# Reshaping a minibinder against a Pseudoalteromonas response regulator

The binder covers a largely nonpolar helical surface, bordered by polar loops, on a DNA-binding response regulator from Pseudoalteromonas. It is a 64-residue minibinder that meets this surface with two helices.

Target: MQTTAIKVHLVDDQHLVRAGLASLLALDKRIQVSGESVDGQAFLECYQQGNVDADVILLDVRMPRLDGIGVLQALAKYHAPPCLILTTFNDSDILFRAIEHNAKGFMLKDASLEELVAGIIALSQGGSVLQQALKEAVMAKQRSVVTPQVQGLTAREQQILQLICAGYANKEIAAKLHKAPGTIRNAVSTILAKLEVRDRTQATIKAIELGLYCAANTPSD

Starting design: SPRKRRIARIYAAALKRMLADMVQFIEDFANGKDDLTADEVIDFVEQHVGLMRQAVLELKRKLQ

Co-folded model of the target and the binder:
């Protein structure tokens, strides 16, 4: 049984790229592009007038006059739909700022249609998403390593954080560490609190930003 | 098959639109209708070609 299509509003100042994204998304009937804005300022004006009818906002990071961070800041006082941040490899510094302003999804603009649709669905359902290719690109720009003790993490919490950042679900982490799922769930909650983030996607981005995640330290298999 | 032929027509229409958009964008630059540099025009065209490539890859998946 099919459900109503998920409505998406596109915000990107590059009209060719925005048109291409709209054409690509139109190939999947689960998604409806319900509106477009030519920049962040135009989007906010449209939103404030009550003219945005969307379940998810696809938001470019770099735009003139009002960038994606400025849009996120302005939306903070509303019960706005979740934002999926679309970016290129060169925007990693702005992505770290976007987490501070409650963005729920992060992907590259050249993500596959399957990945885009999956991310949009996840956000429409209250979830979060961090595309693997984007995670890898941001890690390549990792600046410095901060010791986990500076963040107040125990050795066990450090180990669990590595597995969170590697993309393992709590059940998988519990199995790998030979712990009860409830124990892992509690530890994850503690880690999120110590990093001052709201979910696992934000924790991953924060850990990369602070140099707390290194793929070489992640248990394989 | 009738289903695969229908899928191909949908994707052909989408790719035709995307190609037309790209051509119009390049023509607009040639006619001075925007303030973009040549390097910016090429960058945006390359991003758009990337999106077209994704449509082709999805078509491939659906025809398998």
């Amino acid at each position: 049984m099919q459900t109503t299509a998920i409505k998406v509003h596109l915000v990107d100042d590059q009209h060719l790229v925005r048109a291409g994204l709209a054409s690509l998304l139109a190939l999947d009937k689960r998604i409806q592009v319900s509106g477009e804005s030519v920049d962040g300022q135009a989007f906010l004006e449209c939103y404030q007038q009550g003219n945005v009818d969307a379940d998810v906002i696809l938001l470019d990071v770099r735009m003139p006059r009002l960038d994606g961070i400025g849009v996120l800041q302005a939306l903070a006082k509303y019960h706005a739909p979740p934002c999926l941040i679309l970016t290129t490899f060169n925007d990693s510094d702005i992505l770290f700022r976007a987490i501070e302003h409650n963005a729920k999804g992060f992907m590259l603009k050249d993500a596959s249609l399957e990945e885009l649709v999956a991310g949009i669905i996840a956000l429409s359902q209250g979830g979060s998403v961090l595309q693997q290719a984007l995670k890898e690109a941001v890690m390549a720009k990792q600046r410095s390593v901060v010791t986990p003790q500076v963040q107040g993490l125990t050795a066990r919490e450090q180990q669990i954080l590595q597995l969170i950042c590697a993309g393992y679900a709590n059940k998988e982490i519990a199995a790998k560490l030979h712990k009860a799922p409830g124990t892992i769930r509690n530890a994850v909650s503690t880690i999120l609190a110590k990093l001052e983030v709201r979910d696992r996607t934000q924790a991953t981005i924060k850990a990369i930003e602070l140099g707390l995640y290194c793929a070489a330290n992640t248990p394989s298999d | 098959s009738p289903r695969k032929r229908r899928i191909a027509r949908i994707y052909a229409a989408a790719l035709k639109r995307m190609l037309a958009d790209m051509v119009q964008f390049i023509e607009d630059f040639a006619n001075g209708k925007d303030d973009l540099t040549a390097d910016e025009v090429i960058d945006f065209v390359e991003q758009h070609v990337g999106l077209m490539r994704q449509a082709v890859l999805e078509l491939k998946r659906k025809l398998q």

All structures and binding outcomes here are computed, and none has been measured. Each step alters the incumbent, the best design so far. Residues belong to the binder unless marked as the target's.

## Step 1: F44H+V45L

On helix 2, F44 rests against target Q14, and V45 grazes target L16. Would F44H+V45L be expected to raise or lower binding?

Result: Raise it greatly, most likely, and this becomes the incumbent. H44 and Q47 both hydrogen-bond to target Q14, while L45 reaches target L16. Polar pairing and a longer nonpolar side chain may both help, but their contributions cannot be separated.

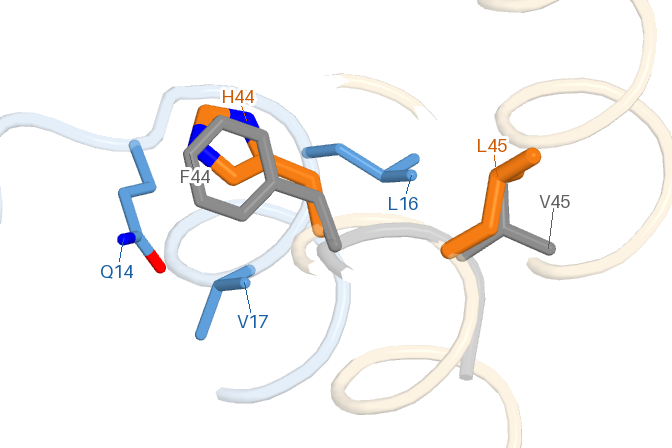
F44H+V45L beside target Q14, L16 and V17, with old side chains gray, new ones orange and target residues blue. Only one of the repeated predictions is pictured each time, with dashes for its possible hydrogen bonds; the text goes by what most predictions agree on, which may be fewer bonds.

## Step 2: L45F

L45 lies against target L16. Does L45F improve the modelled fit?

Result: No, predicted binding worsens, so L45 stays. F45 hardly reaches target L16, suggesting that a rigid ring fits poorly here. A new hydrogen bond from R17 to target S23 does not compensate.

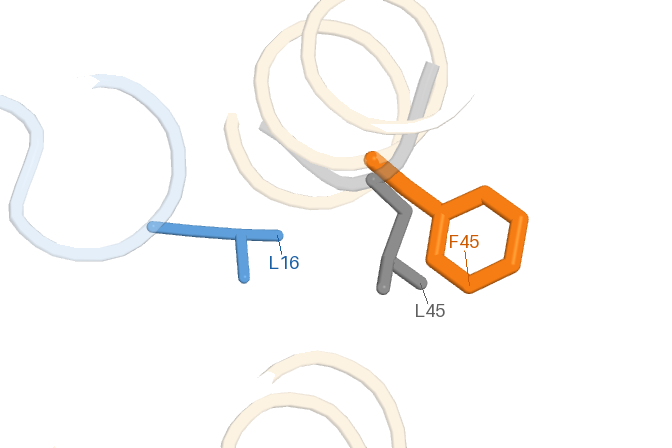
L45F beside target L16.

## Step 3: A14Y+H48M

A14, on helix 1, contacts target L27. H48, on helix 2, touches target L16 and hydrogen-bonds to its backbone. With A14Y+H48M, is predicted binding tightened or loosened?

Result: Greatly loosened, by the look of it, and both swaps are dropped. No reliable bound arrangement emerges. Tyrosine may crowd a space suited to alanine, though neither swap is tested alone.

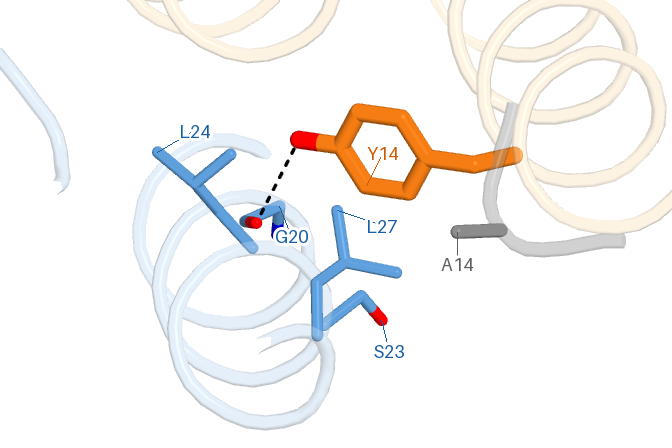
A14Y beside target G20, S23, L24 and L27.

## Step 4: R17Y

R17, on helix 1, only brushes target S23. True or false: R17Y strengthens predicted binding.

Result: False; it gets far weaker in the prediction, and R17 stays. The binder can no longer be placed with confidence, which arginine's slight contact does not explain.

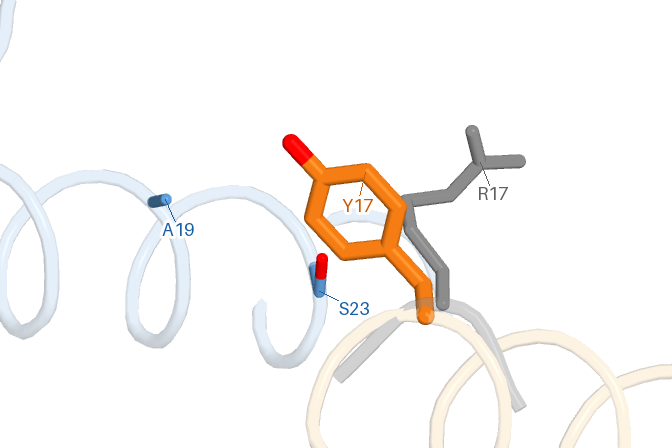
R17Y, laid onto the earlier design's pose, beside target A19 and S23.

## Step 5: H44Y+L45Y

H44 hydrogen-bonds to target Q14, and L45 contacts target L16. Would H44Y+L45Y be expected to raise or lower binding?

Result: Lower it sharply, most likely, so the incumbent stands. Y44 touches target Q14 and V17, but both hydrogen bonds to that glutamine disappear, and Y45 merely skims target L16. Two large rings probably fit this end poorly.

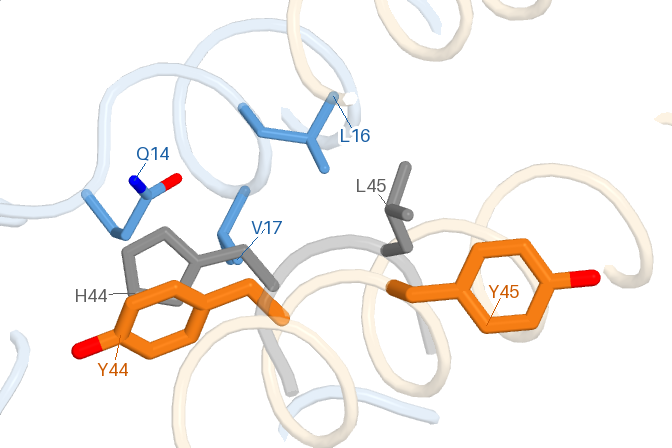
H44Y+L45Y beside target Q14, L16 and V17.

## Step 6: R17K+E58S

R17 grazes target S23, while E58, late in helix 2, rests on target L113. Does R17K+E58S improve modelled complementarity?

Result: Yes, predicted binding improves, and both swaps are kept. K17 remains peripheral, while S58 retains target L113 and hydrogen-bonds to target E114. Removing a negative charge near that glutamate plausibly helps, although neither swap is isolated.

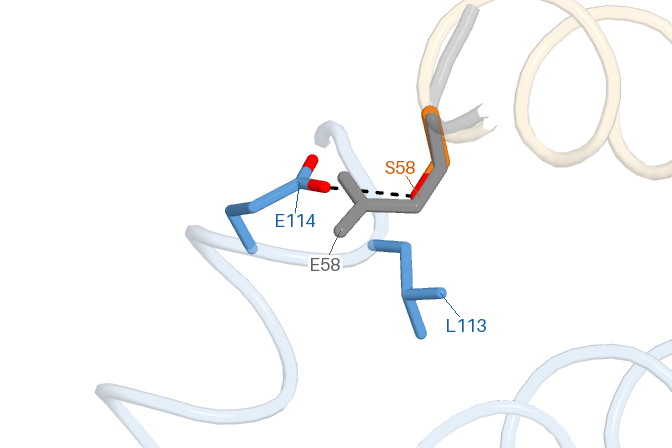
E58S beside target L113 and E114.

## Step 7: L51F

L51, midway along helix 2, covers target V17, G20 and L21. With L51F, is predicted binding tightened or loosened?

Result: Seemingly neither, so L51 stays. The ring keeps those contacts and adds target L24 and K109. Leucine may already fill the space that matters.

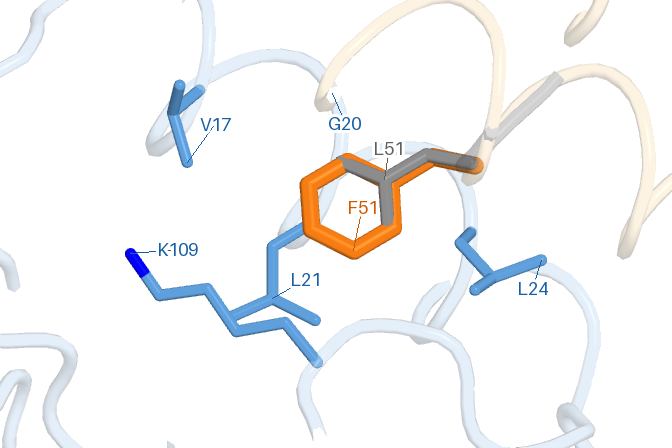
L51F beside target V17, G20, L21, L24 and K109.

## Step 8: L45M

In this incumbent, L45 only brushes target L16. True or false: L45M strengthens predicted binding.

Result: False; computed binding is essentially unchanged, and L45 stays. Flexible methionine makes similarly slight contact. Hydrogen bonds from Q54 to target D110 and from S58 to target E114 vanish, suggesting that neither is essential.

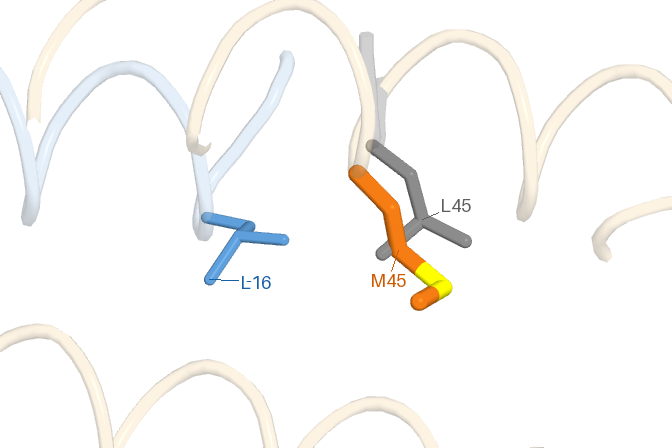
L45M beside target L16.

## Step 9: Q54M

Q54, on helix 2, touches target L24, A111 and S112 and hydrogen-bonds to the backbone of target D110. Would Q54M be expected to raise or lower binding?

Result: Neither, most likely, and Q54 stays. Methionine retains target L24 and S112, which may be packing enough. Elsewhere, H44 loses its hydrogen bond to target Q14.

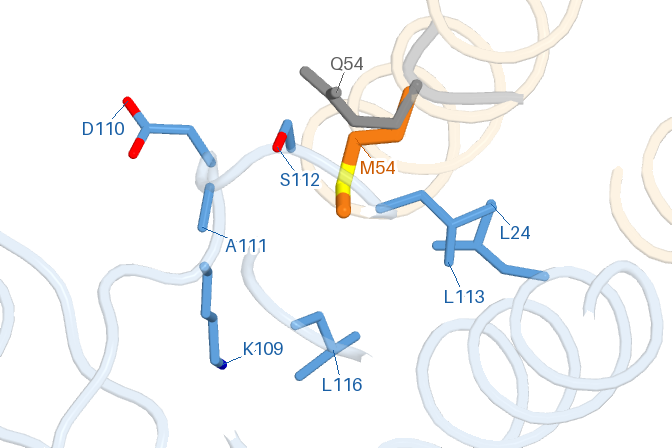
Q54M beside target L24, D110, A111 and S112.

## Step 10: R61E

R61, near the end of helix 2, forms a salt bridge with target E114. Does R61E improve the modelled fit?

Result: No, predicted binding is about the same, and R61 stays. Two negative charges now sit close together, but water may screen them at this edge.

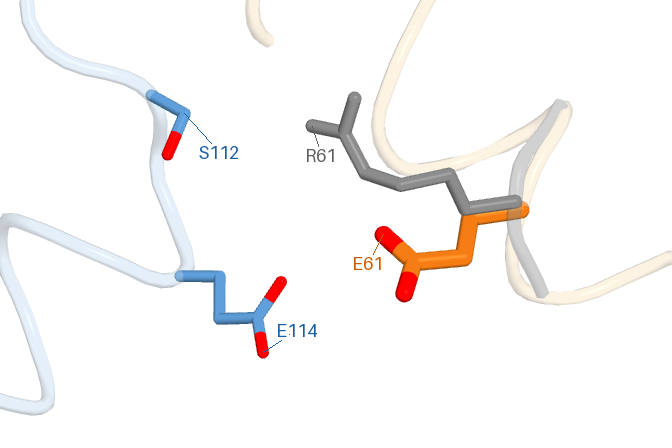
R61E beside target S112 and E114.

## Step 11: L51H

L51 sits over target V17, G20 and L21. With L51H, is predicted binding tightened or loosened?

Result: Seemingly neither, so the incumbent stands. Histidine keeps these contacts and hydrogen-bonds to the backbone of target V17 and L21, perhaps just repaying the cost of burying a polar ring.

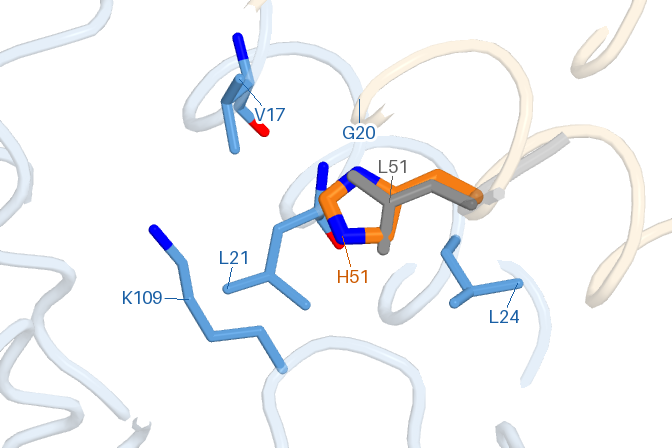
L51H beside target V17, G20 and L21.

## Step 12: Q54K

Q54 lies along a target loop, hydrogen-bonded to the backbone of target D110. True or false: Q54K strengthens predicted binding.

Result: False; computed binding hardly moves, and Q54 stays. Lysine bonds instead to the backbone of target K109 and A111, while Q47 loses its hydrogen bond to target K109. The exchange appears even.

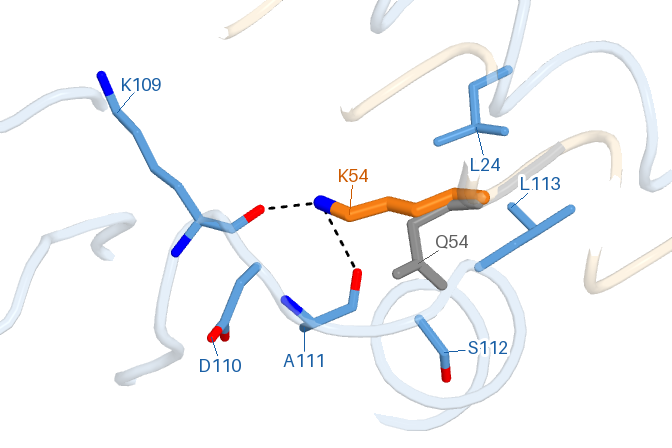
Q54K beside target L24, K109, D110 and A111.

## Step 13: F25H

F25, on helix 1, leans on target L16. Would F25H be expected to raise or lower binding?

Result: Neither; it would likely change little, so F25 stays. Histidine also covers target L16, suggesting that either ring serves. L45 gains contact with that leucine, while H44 loses its hydrogen bond to target Q14.

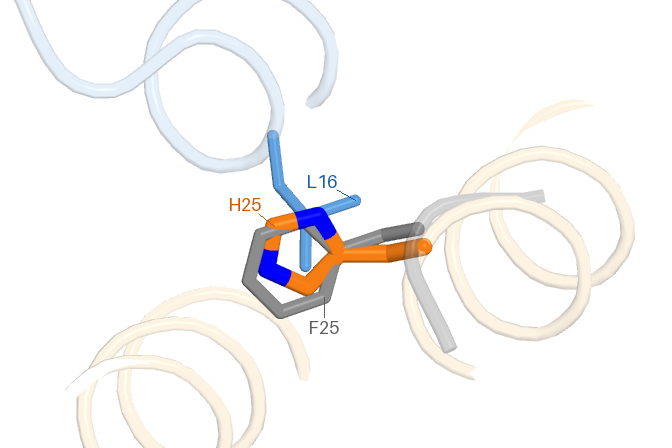
F25H beside target L16.

## Step 14: H48L

H48 contacts target L16 and hydrogen-bonds to its backbone. Does H48L improve modelled complementarity?

Result: No, predicted binding is about unchanged, and H48 stays. Leucine keeps the contact without the bond, and M18 gains target L24. Nonpolar packing apparently suffices here.

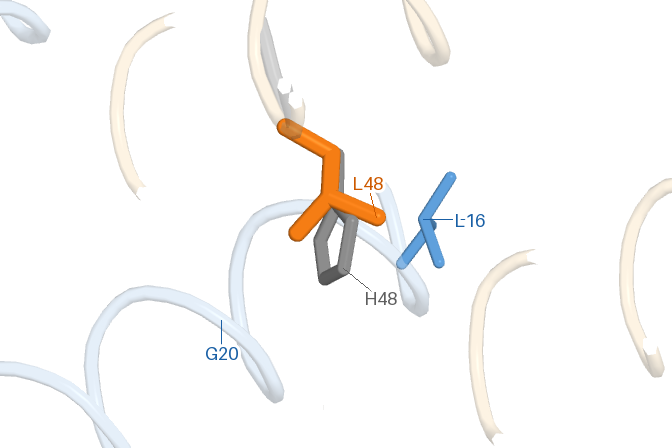
H48L beside target L16 and G20.

## Step 15: Y11I+M18S

On helix 1, Y11 rests on target L27, and M18 covers target G20 and S23. With Y11I+M18S, is predicted binding tightened or loosened?

Result: Greatly loosened, by the look of it, and both swaps are dropped. Neither new residue holds a consistent contact, and A14 loses target L27. The shorter side chains probably cannot span the gap, though either could dominate the loss.

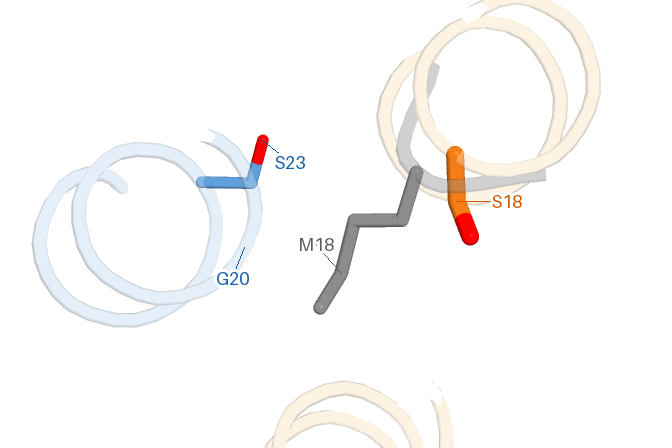
M18S beside target G20 and S23.

## Step 16: H44Q

H44 touches and hydrogen-bonds to target Q14. True or false: H44Q strengthens predicted binding.

Result: True, computed binding improves, giving a new incumbent. Q44 nestles against target Q14, L16 and V17 and hydrogen-bonds to the backbone of target H15 and L16. Its flexible amide probably satisfies backbone groups left unpaired where the target helix begins.

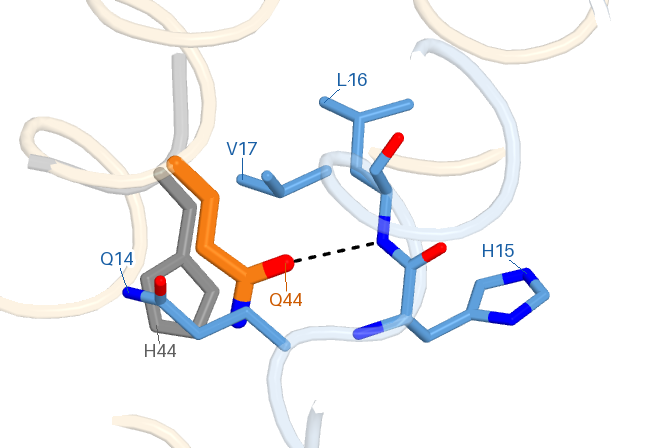
H44Q beside target Q14, H15, L16 and V17.

## Step 17: I10V+H48L

I10, on helix 1, skims target L27, and H48 hydrogen-bonds to the backbone of target L16. Would I10V+H48L be expected to raise or lower binding?

Result: Neither, most likely, so the incumbent stands. V10 remains marginal, and L48 rests on target L16. The histidine's hydrogen bond again seems dispensable.

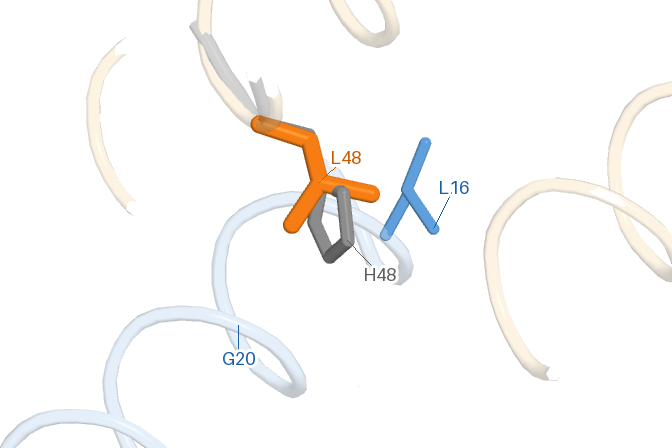
H48L beside target L16 and G20.

## Step 18: L51P+A55L

L51 covers target V17, G20 and L21, while A55, a turn away, grazes target L24 and L27. Does L51P+A55L improve the modelled fit?

Result: No, predicted binding worsens greatly, and neither swap is kept. P51 touches target G20 and L24 but loses target V17 and L21, while L55 meets target L27. Proline may distort helix 2, though added bulk at position 55 could also contribute.

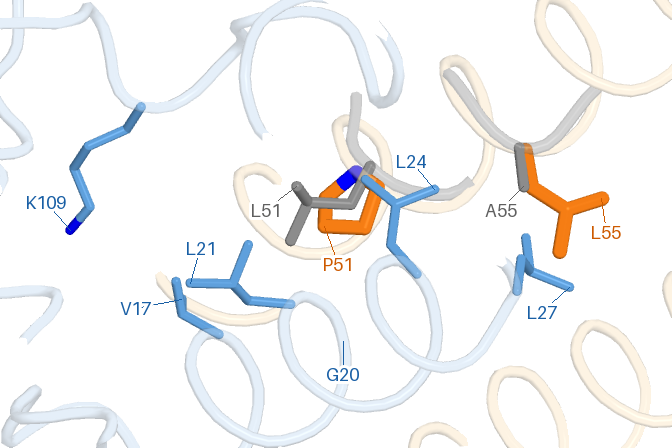
L51P+A55L beside target V17, G20, L21, L24 and L27.

## What this target wants

The best design carries R17K+F44Q+V45L+E58S. It has a confidently modelled interface and is predicted to bind far better than the start.

Final design: SPRKRRIARIYAAALKKMLADMVQFIEDFANGKDDLTADEVIDQLEQHVGLMRQAVLSLKRKLQ

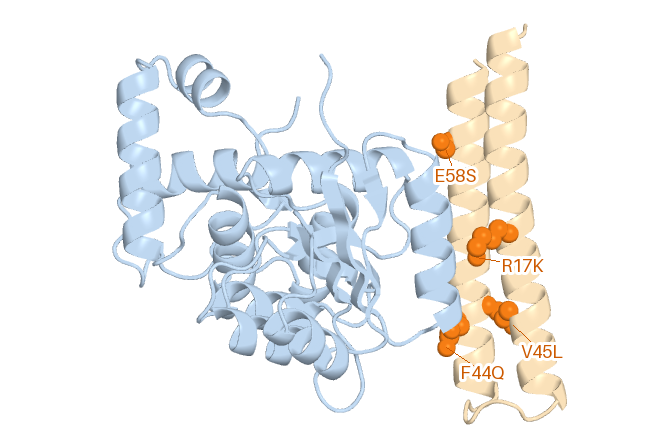
The final complex, with the target pale blue, the binder pale orange and side chains that differ from the start as orange spheres.

The predictions favor nonpolar coverage of the target helix, with polar partners along its borders. Y11 and a small A14 meet target L27, while M18 and L51 reach over target G20, which has no side chain. Glutamine at position 44, bonding to the target backbone, is the only swap that helps when tested alone. Leucine or methionine suits position 45, and S58 is favored together with K17.

There is latitude elsewhere: position 25 accepts phenylalanine or histidine, 48 histidine or leucine, 51 leucine, phenylalanine or histidine, 54 glutamine, methionine or lysine, and 61 either charge. Extra contacts alone need not improve predicted binding.

The predictions disfavor phenylalanine at 45 and tyrosine at 17. On the evidence of paired swaps, they also caution against tyrosines at 14, 44 and 45, shortening 11 and 18 together, and proline at 51 beside a larger residue at 55.